The target was a DUF4440 domain-containing protein from an unclassified member of the Acidobacteriota. Its site was a largely hydrophobic face of β-strands and adjoining loops, met by a 66-residue minibinder with one helix and four strands. All structures and outcomes were computed, and none was tested experimentally.

Target sequence: MLTAKRAAVASTLLILGFITGLGARLPGQGKRDPTLEQLAREFAAAYTARDASKVAAFYADRAVVMPPDMPMVQGRENIEAYYLQGFAQSEGTLRLQPMESVIAGSSAYEAGTSSLVSVRGTGESAGKYVVVYERVRNEWKIVYDIFNNDPPVSR

Starting binder: MSKKFLRSLQDPDIEIIEENPEFDGDNKEISLDLKEEKVIVDGKEKTKYIVTIKFEKGSIRIEAIQ

Modelled complex:
């Protein structure tokens, strides 16, 4: 009975993982599932298009989004409103880099990093996420979504 | 038990804790649960989220302070 190690963070290796993300998977790194990676790409595309309805459709009916520094957002309708409000005040390309995923029966999770790159190329924010999926009528739907921004590097 | 962190900095704020899960087709999920707790971090109130996926054998717990 062996638990596959899912290294979301391994000391400084997370940063090096970004640098060496040319497709090589190191021993001890988590594995990525192609189906969940495709969903992450589709989510990022919908987000970048600022299509709140499409983004919300990735979530289960009673899903929960847990953003930083504010109360959780419960339910697909409220999640759509959350994204619609946020999109009125944001721009740029969302990029998601899945680093690890686990599928176990009708449940799954995916952990990775994120960035939002300004259209004008003058700014970028970086963060990380964990999403929990459940299978609903043969589709993976997000049930829980935890994300936040990386803090600034302290010196 | 193993712990994973999603950030390269010394102050991780999302943890994944795996306790002997078996990832084969026979290890069924028993429950999926979300708890929230109010905590104080550096004098500020924050919410700690605890998501637990319990299987017939083992569990996965995700903890985050938001």
């Amino acid at each position: 009975m062996l638990t596959a190690k899912r290294a979301a963070v391994a000391s400084t290796l997370l940063i090096l993982g970004f640098i060496t993300g040319l497709g090589a998977r190191l021993p001890g790194q988590g594995k990525r599932d192609p189906t969940l990676e495709q969903l992450a790409r589709e989510f990022a595309a919908a987000y970048t298009a600022r299509d709140a309805s499409k983004v919300a459709a990735f979530y289960a009916d009673r899903a929960v989004v847990m953003p930083p520094d504010m109360p959780m957002v419960q339910g697909r309708e409220n999640i759509e409103a959350y994204y619609l409000q946020g999109f009125a005040q944001s721009e740029g390309t969302l990029r998601l880099q899945p680093m690890e995923s686990v599928i176990a029966g009708s449940s799954a999770y995916e952990a990775g990093t994120s960035s939002l790159v300004s259209v004008r190329g003058t700014g970028e924010s970086a963060g990380k996420y964990v999403v929990v999926y459940e299978r609903v009528r043969n589709e993976w739907k997000i049930v829980y979504d935890i994300f936040n921004n990386d803090p600034p590097v302290s010196r | 038990m193993s712990k994973k962190f999603l950030r390269s900095l010394q102050d991780p704020d999302i943890e994944i804790i795996e306790e002997n899960p078996e990832f084969d087709g026979d290890n069924k999920e028993i429950s999926l649960d979300l708890k929230e707790e109010k905590v104080i971090v550096d004098g500020k109130e924050k919410t700690k989220y605890i998501v637990t996926i319990k299987f017939e054998k083992g569990s996965i717990r995700i903890e985050a302070i938001q």

Each variant was built on and compared with the incumbent, the best design at that point. Residues belong to the binder unless attributed to the target.

The first variant was E22→S/F23→S/Q66→D. E22 had no steady contact, F23 lay against target V102 and A104, and the terminal Q66 hydrogen-bonded to target M66, D69, F147 and N148. The model expected greatly diminished binding. No reliable pose emerged, leaving the cause unresolved.

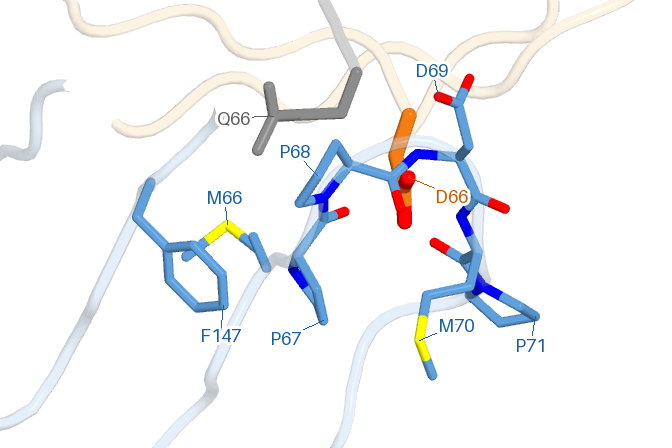
Binder Q66→D near target M66–P71 and F147, with the old side chain gray, the new one orange and target residues blue. In every panel, a dashed line is a polar contact in that particular model; only those that persist from model to model count as bonds in the text.

In R7→K/L32→A/I60→V, R7 had grazed target K128, L32 had rested on target E134, V143 and Y144, and I60 on target Y109. The predicted hold on the target was essentially unchanged, and the incumbent stayed. K7 made no steady contact and A32 only faint ones, while V60 still reached target Y109. The full bulk of L32 seemed dispensable here.

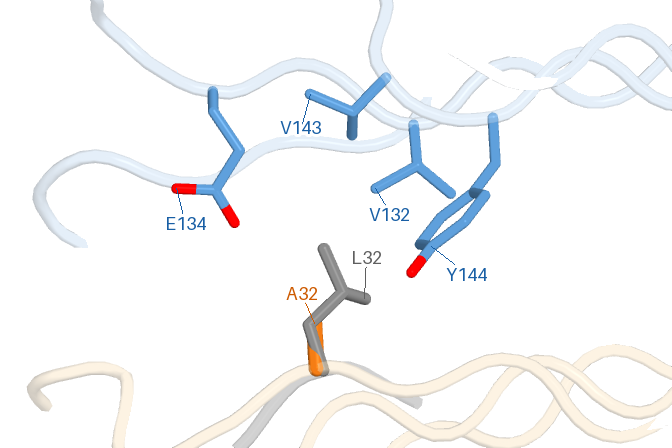
Binder L32→A beside target V132, E134, V143 and Y144.

V51→I/Q66→Y altered a valine touching target Y144 and the hydrogen-bonding terminus. It made predicted binding no different and was not kept. In a shifted pose, I51 also reached target V132 and I146, and Y66 retained hydrogen bonds to the backbone of target M66 and F147. Added packing may have offset the loss of other polar contacts, including salt bridges.

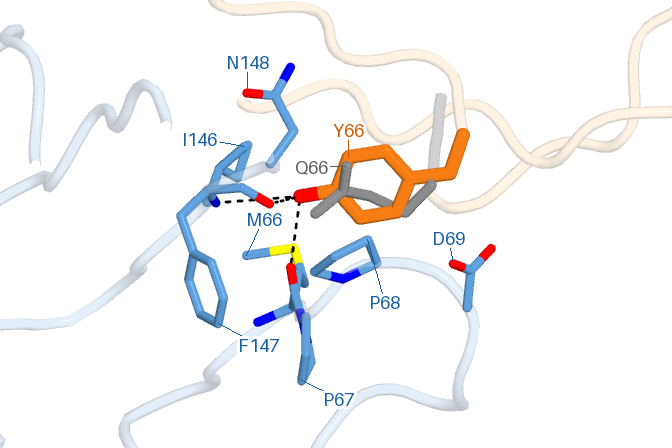
Binder Q66→Y among target M66–D69 and I146–N148.

P12→S replaced a helix proline that had no steady contact. In the model, the binder appeared to bind more tightly, and this variant became the incumbent. The pose shifted, bringing S12 and I14 against target K128, although the salt bridges from K4 to target E100 and D13 to target K128 disappeared. Removing the rigid proline may have let the helix settle better.

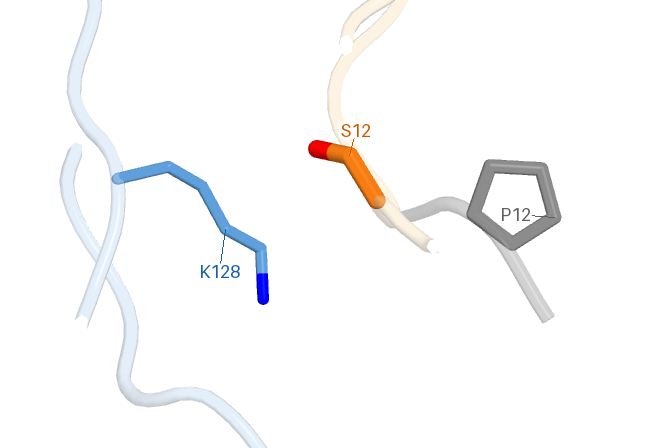
Binder P12→S beside target K128.

F23→D/Q66→I removed the ring covering target V102 and A104 and the hydrogen-bonding terminal amide. Relative to the incumbent, it sharply lowered predicted affinity. D23 merely brushed target P27 and Q29, and I66 packed against target M66–P68 and N148 without hydrogen bonds. Either the uncovered hydrophobic patch or the lost bonds could have been responsible.

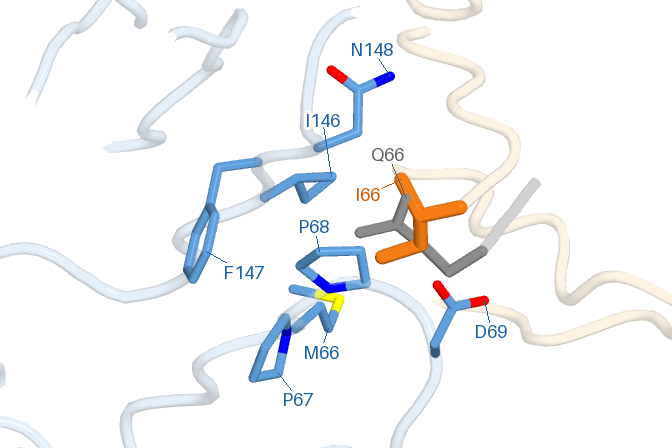
Binder Q66→I among target M66–D69 and I146–N148.

In E36→G/K46→T/F55→L, E36 and K46 had only skimmed target M72 and D69, respectively, whereas F55 had leaned on target A104 and S107. The model expected much weaker binding and could not place the binder confidently. Lost aromatic packing or a strand destabilized by glycine were both plausible causes.

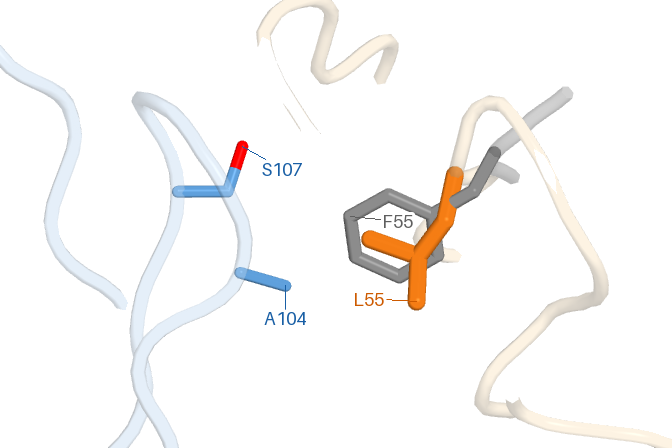
Binder F55→L, superposed on the earlier pose, near target A104 and S107.

E29→R/L32→V/Y49→V changed the hydrogen-bond partner of target S107, the leucine on target E134, V143 and Y144, and the tyrosine on target M66 and M72. The computed hold loosened greatly, with no dependable pose. Since alanine had been tolerated at position 32, suspicion fell more on the other two mutations.

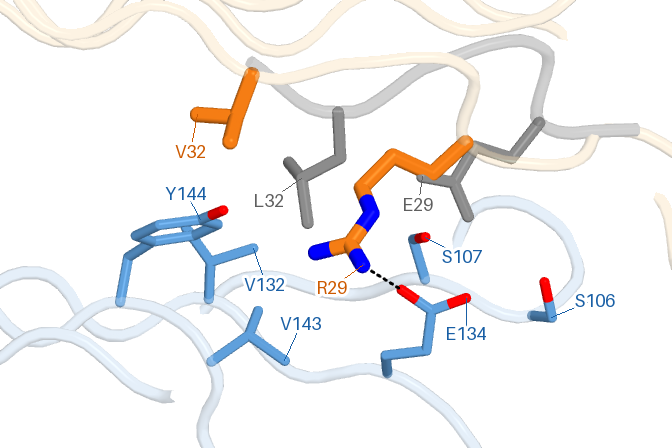
Binder E29→R/L32→V near target S106, S107, V132, E134, V143 and Y144.

F23→I/E29→Q revisited the contacts with target V102 and A104 and with target S107. It left predicted binding about the same and was not adopted. I23 still touched target V102, suggesting that a smaller hydrophobe sufficed. Q29 kept the hydrogen bond and removed a negative charge near target E134, without evident benefit.

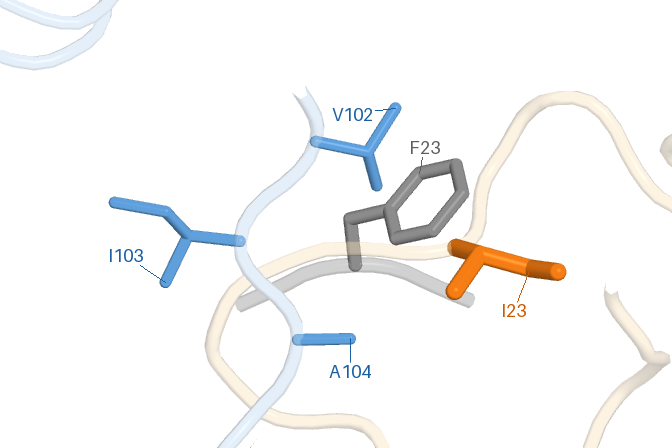
Binder F23→I beside target V102–A104.

In I14→T/E18→K/Y49→I, I14 had contacted target K128, V130 and I146, E18 had hydrogen-bonded to target Y109 near the like-charged E100, and Y49 had covered target M66 and M72. The modelled binder appeared to bind far less tightly. T14 hydrogen-bonded to target N148, K18 formed a salt bridge with target E100, and I49 still met both methionines. The new polar pairs apparently could not repay the loss of I14 packing, the E18 hydrogen bond or the aromatic ring.

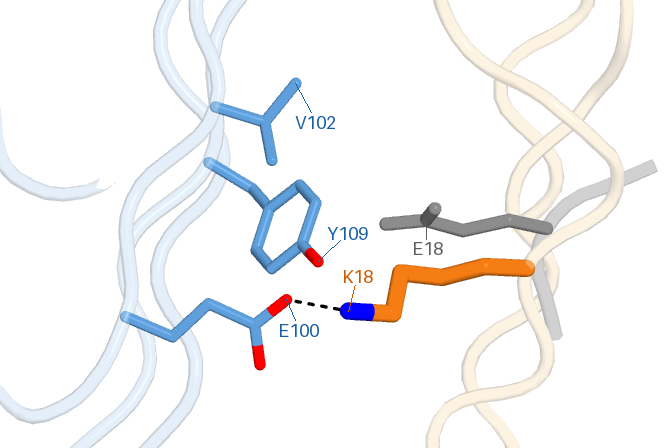
Binder E18→K near target E100, V102 and Y109.

E15→I/D24→Y changed two residues lacking steady contacts. It raised predicted affinity and became the incumbent. I15 stayed off the target, while Y24 took over target V102 and A104 from F23, plausibly suiting that nonpolar patch with its ring. F5 also reached target L26 and P27, and R7 hydrogen-bonded to the latter's backbone.

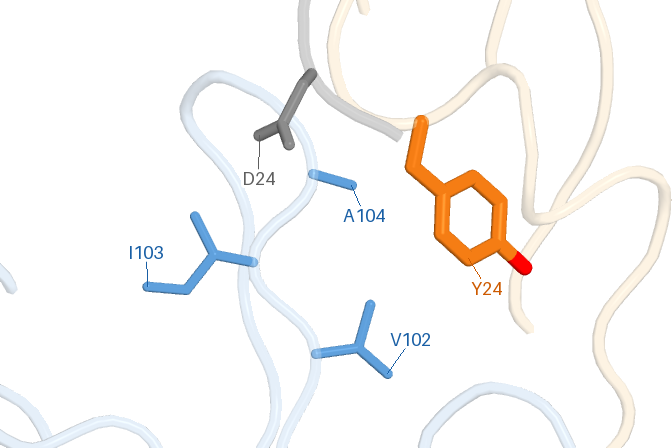
Binder D24→Y beside target V102–A104.

Y24→T then changed only the residue lying on target V102 and A104. The model expected diminished binding. The pose shifted, T24 scarcely reached target G105, and F23 returned to target V102, while F5 and R7 left target P27. This single mutation supported a contribution from the tyrosine, probably because threonine was too short to cover the patch.

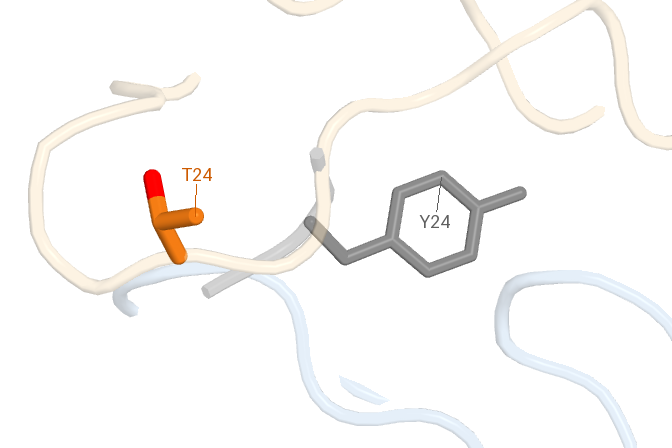
Binder Y24→T, with no target residue close enough to draw.

F23→L/I30→V involved two residues with no steady contact in the incumbent. The predicted hold barely changed, and the variant was set aside. Neither new residue engaged the target, and F5 and R7 again left target P27, suggesting that those contacts mattered little.

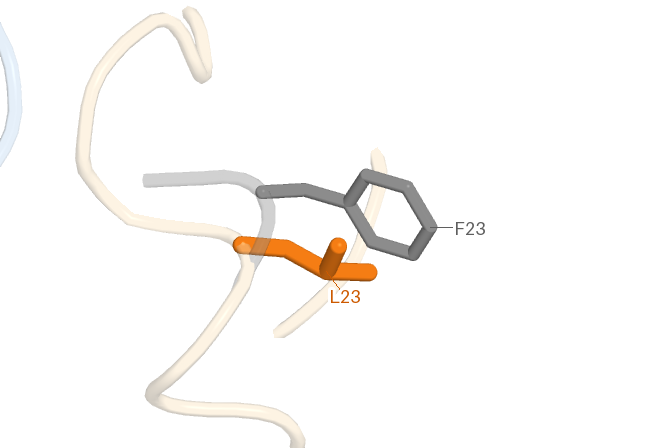
Binder F23→L, with no target residue close enough to draw.

L9→Q/I60→E put polar side chains in place of hydrophobes touching target A111 and Y109, respectively. It made predicted binding much weaker. The pose shifted, Q9 disengaged, and E60 remained against target Y109. Lost helix packing or a charge on this nonpolar face might have explained the drop.

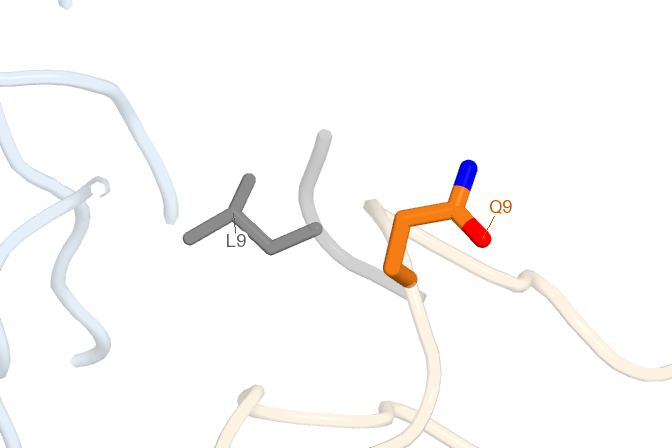
Binder L9→Q, with no target residue close enough to draw.

In L34→K/V51→L, L34 had nestled among target V64, M66, M72 and Y144, and V51 had touched target Y144. The modelled binder appeared to bind far less tightly, and no credible pose was found. Burying lysine in that hydrophobic cluster was the likelier cause, although leucine may also have fitted position 51 poorly.

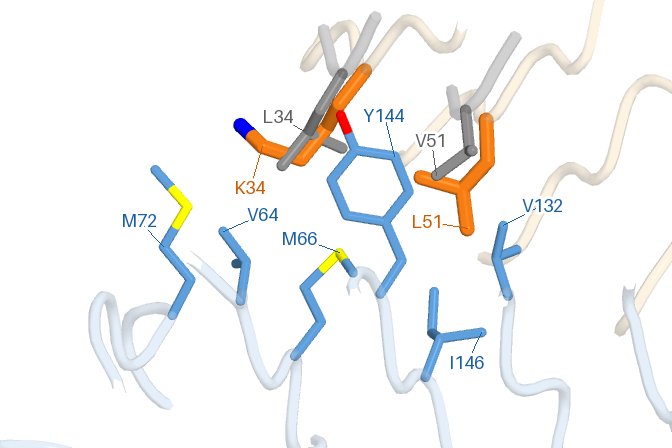
Binder L34→K/V51→L near target V64, M66, M72, V132, Y144 and I146.

Q10→D replaced a helix residue resting on target M99 and K128. It kept predicted affinity near baseline, so the incumbent remained. D10 made no steady contact, even with the oppositely charged target K128, and the glutamine's packing seemed expendable.

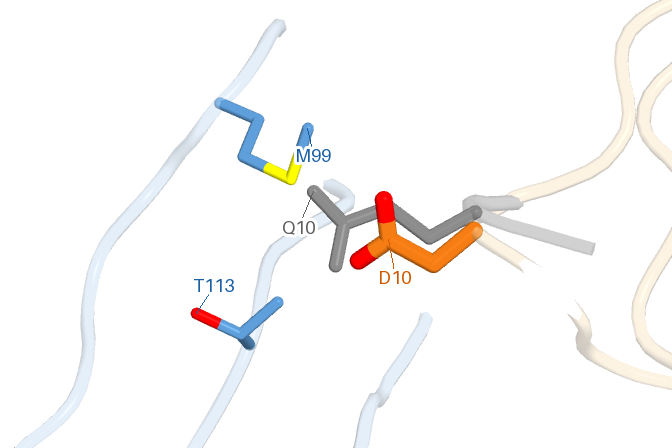
Binder Q10→D near target M99 and T113.

K4→E/D26→N/I30→V changed three residues without steady contacts. The model expected improved binding, and the variant became the incumbent. None of the new residues engaged the target, but F5 moved from target L26 and P27 onto target M99, A111 and G112. The benefit was presumably indirect and could not be assigned to one mutation.

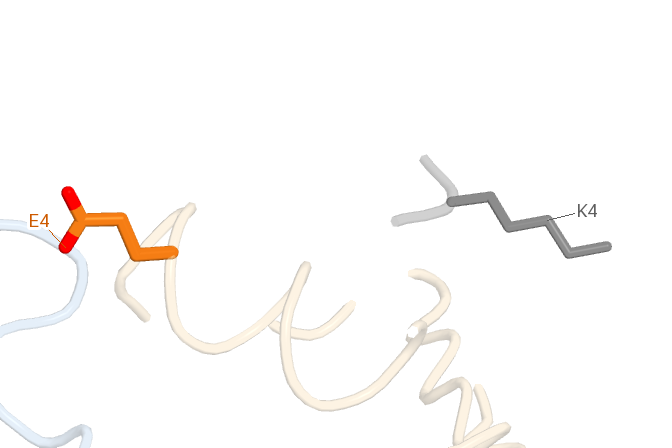
Binder K4→E, with no target residue close enough to draw.

This last incumbent was the best design overall, carrying K4→E/P12→S/E15→I/D24→Y/D26→N/I30→V. Its interface was modelled with confidence, and its predicted binding far exceeded that of the starting binder.

Final binder: MSKEFLRSLQDSDIIIIEENPEFYGNNKEVSLDLKEEKVIVDGKEKTKYIVTIKFEKGSIRIEAIQ

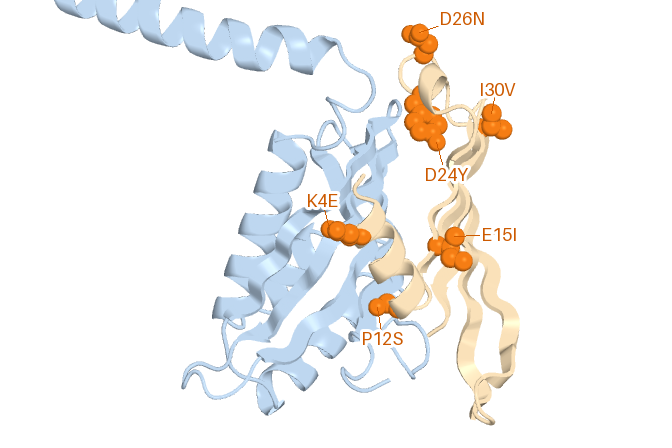
The final complex, with the target pale blue, the binder pale orange and side chains differing from the start as orange spheres.

The predictions favored broad hydrophobic coverage of the target's strands. In the best design, L34 and Y49 covered the target's M66 region, while I16, V51, I53, I60, I62 and A64 lined target Y109, V130, V132, Y144 and I146. F55 met target A104, and F5 lay over target M99 and A111. The clearest individual preferences were serine over proline at position 12, beside target K128, and tyrosine over threonine at 24, on target V102 and A104. At position 66, the tolerated side chains were glutamine and tyrosine, both able to hydrogen-bond to the target's backbone, and E18 and E29 supplied hydrogen bonds to target Y109 and S107.

On the less certain evidence of combined mutations, the predictions disfavored charges at 34 and 60, polar replacements for the hydrophobes at 9 and 14, loss of the rings at 49 and 55, and leaving target V102 without a hydrophobic partner. Salt bridges appeared to be a poor substitute for this packing.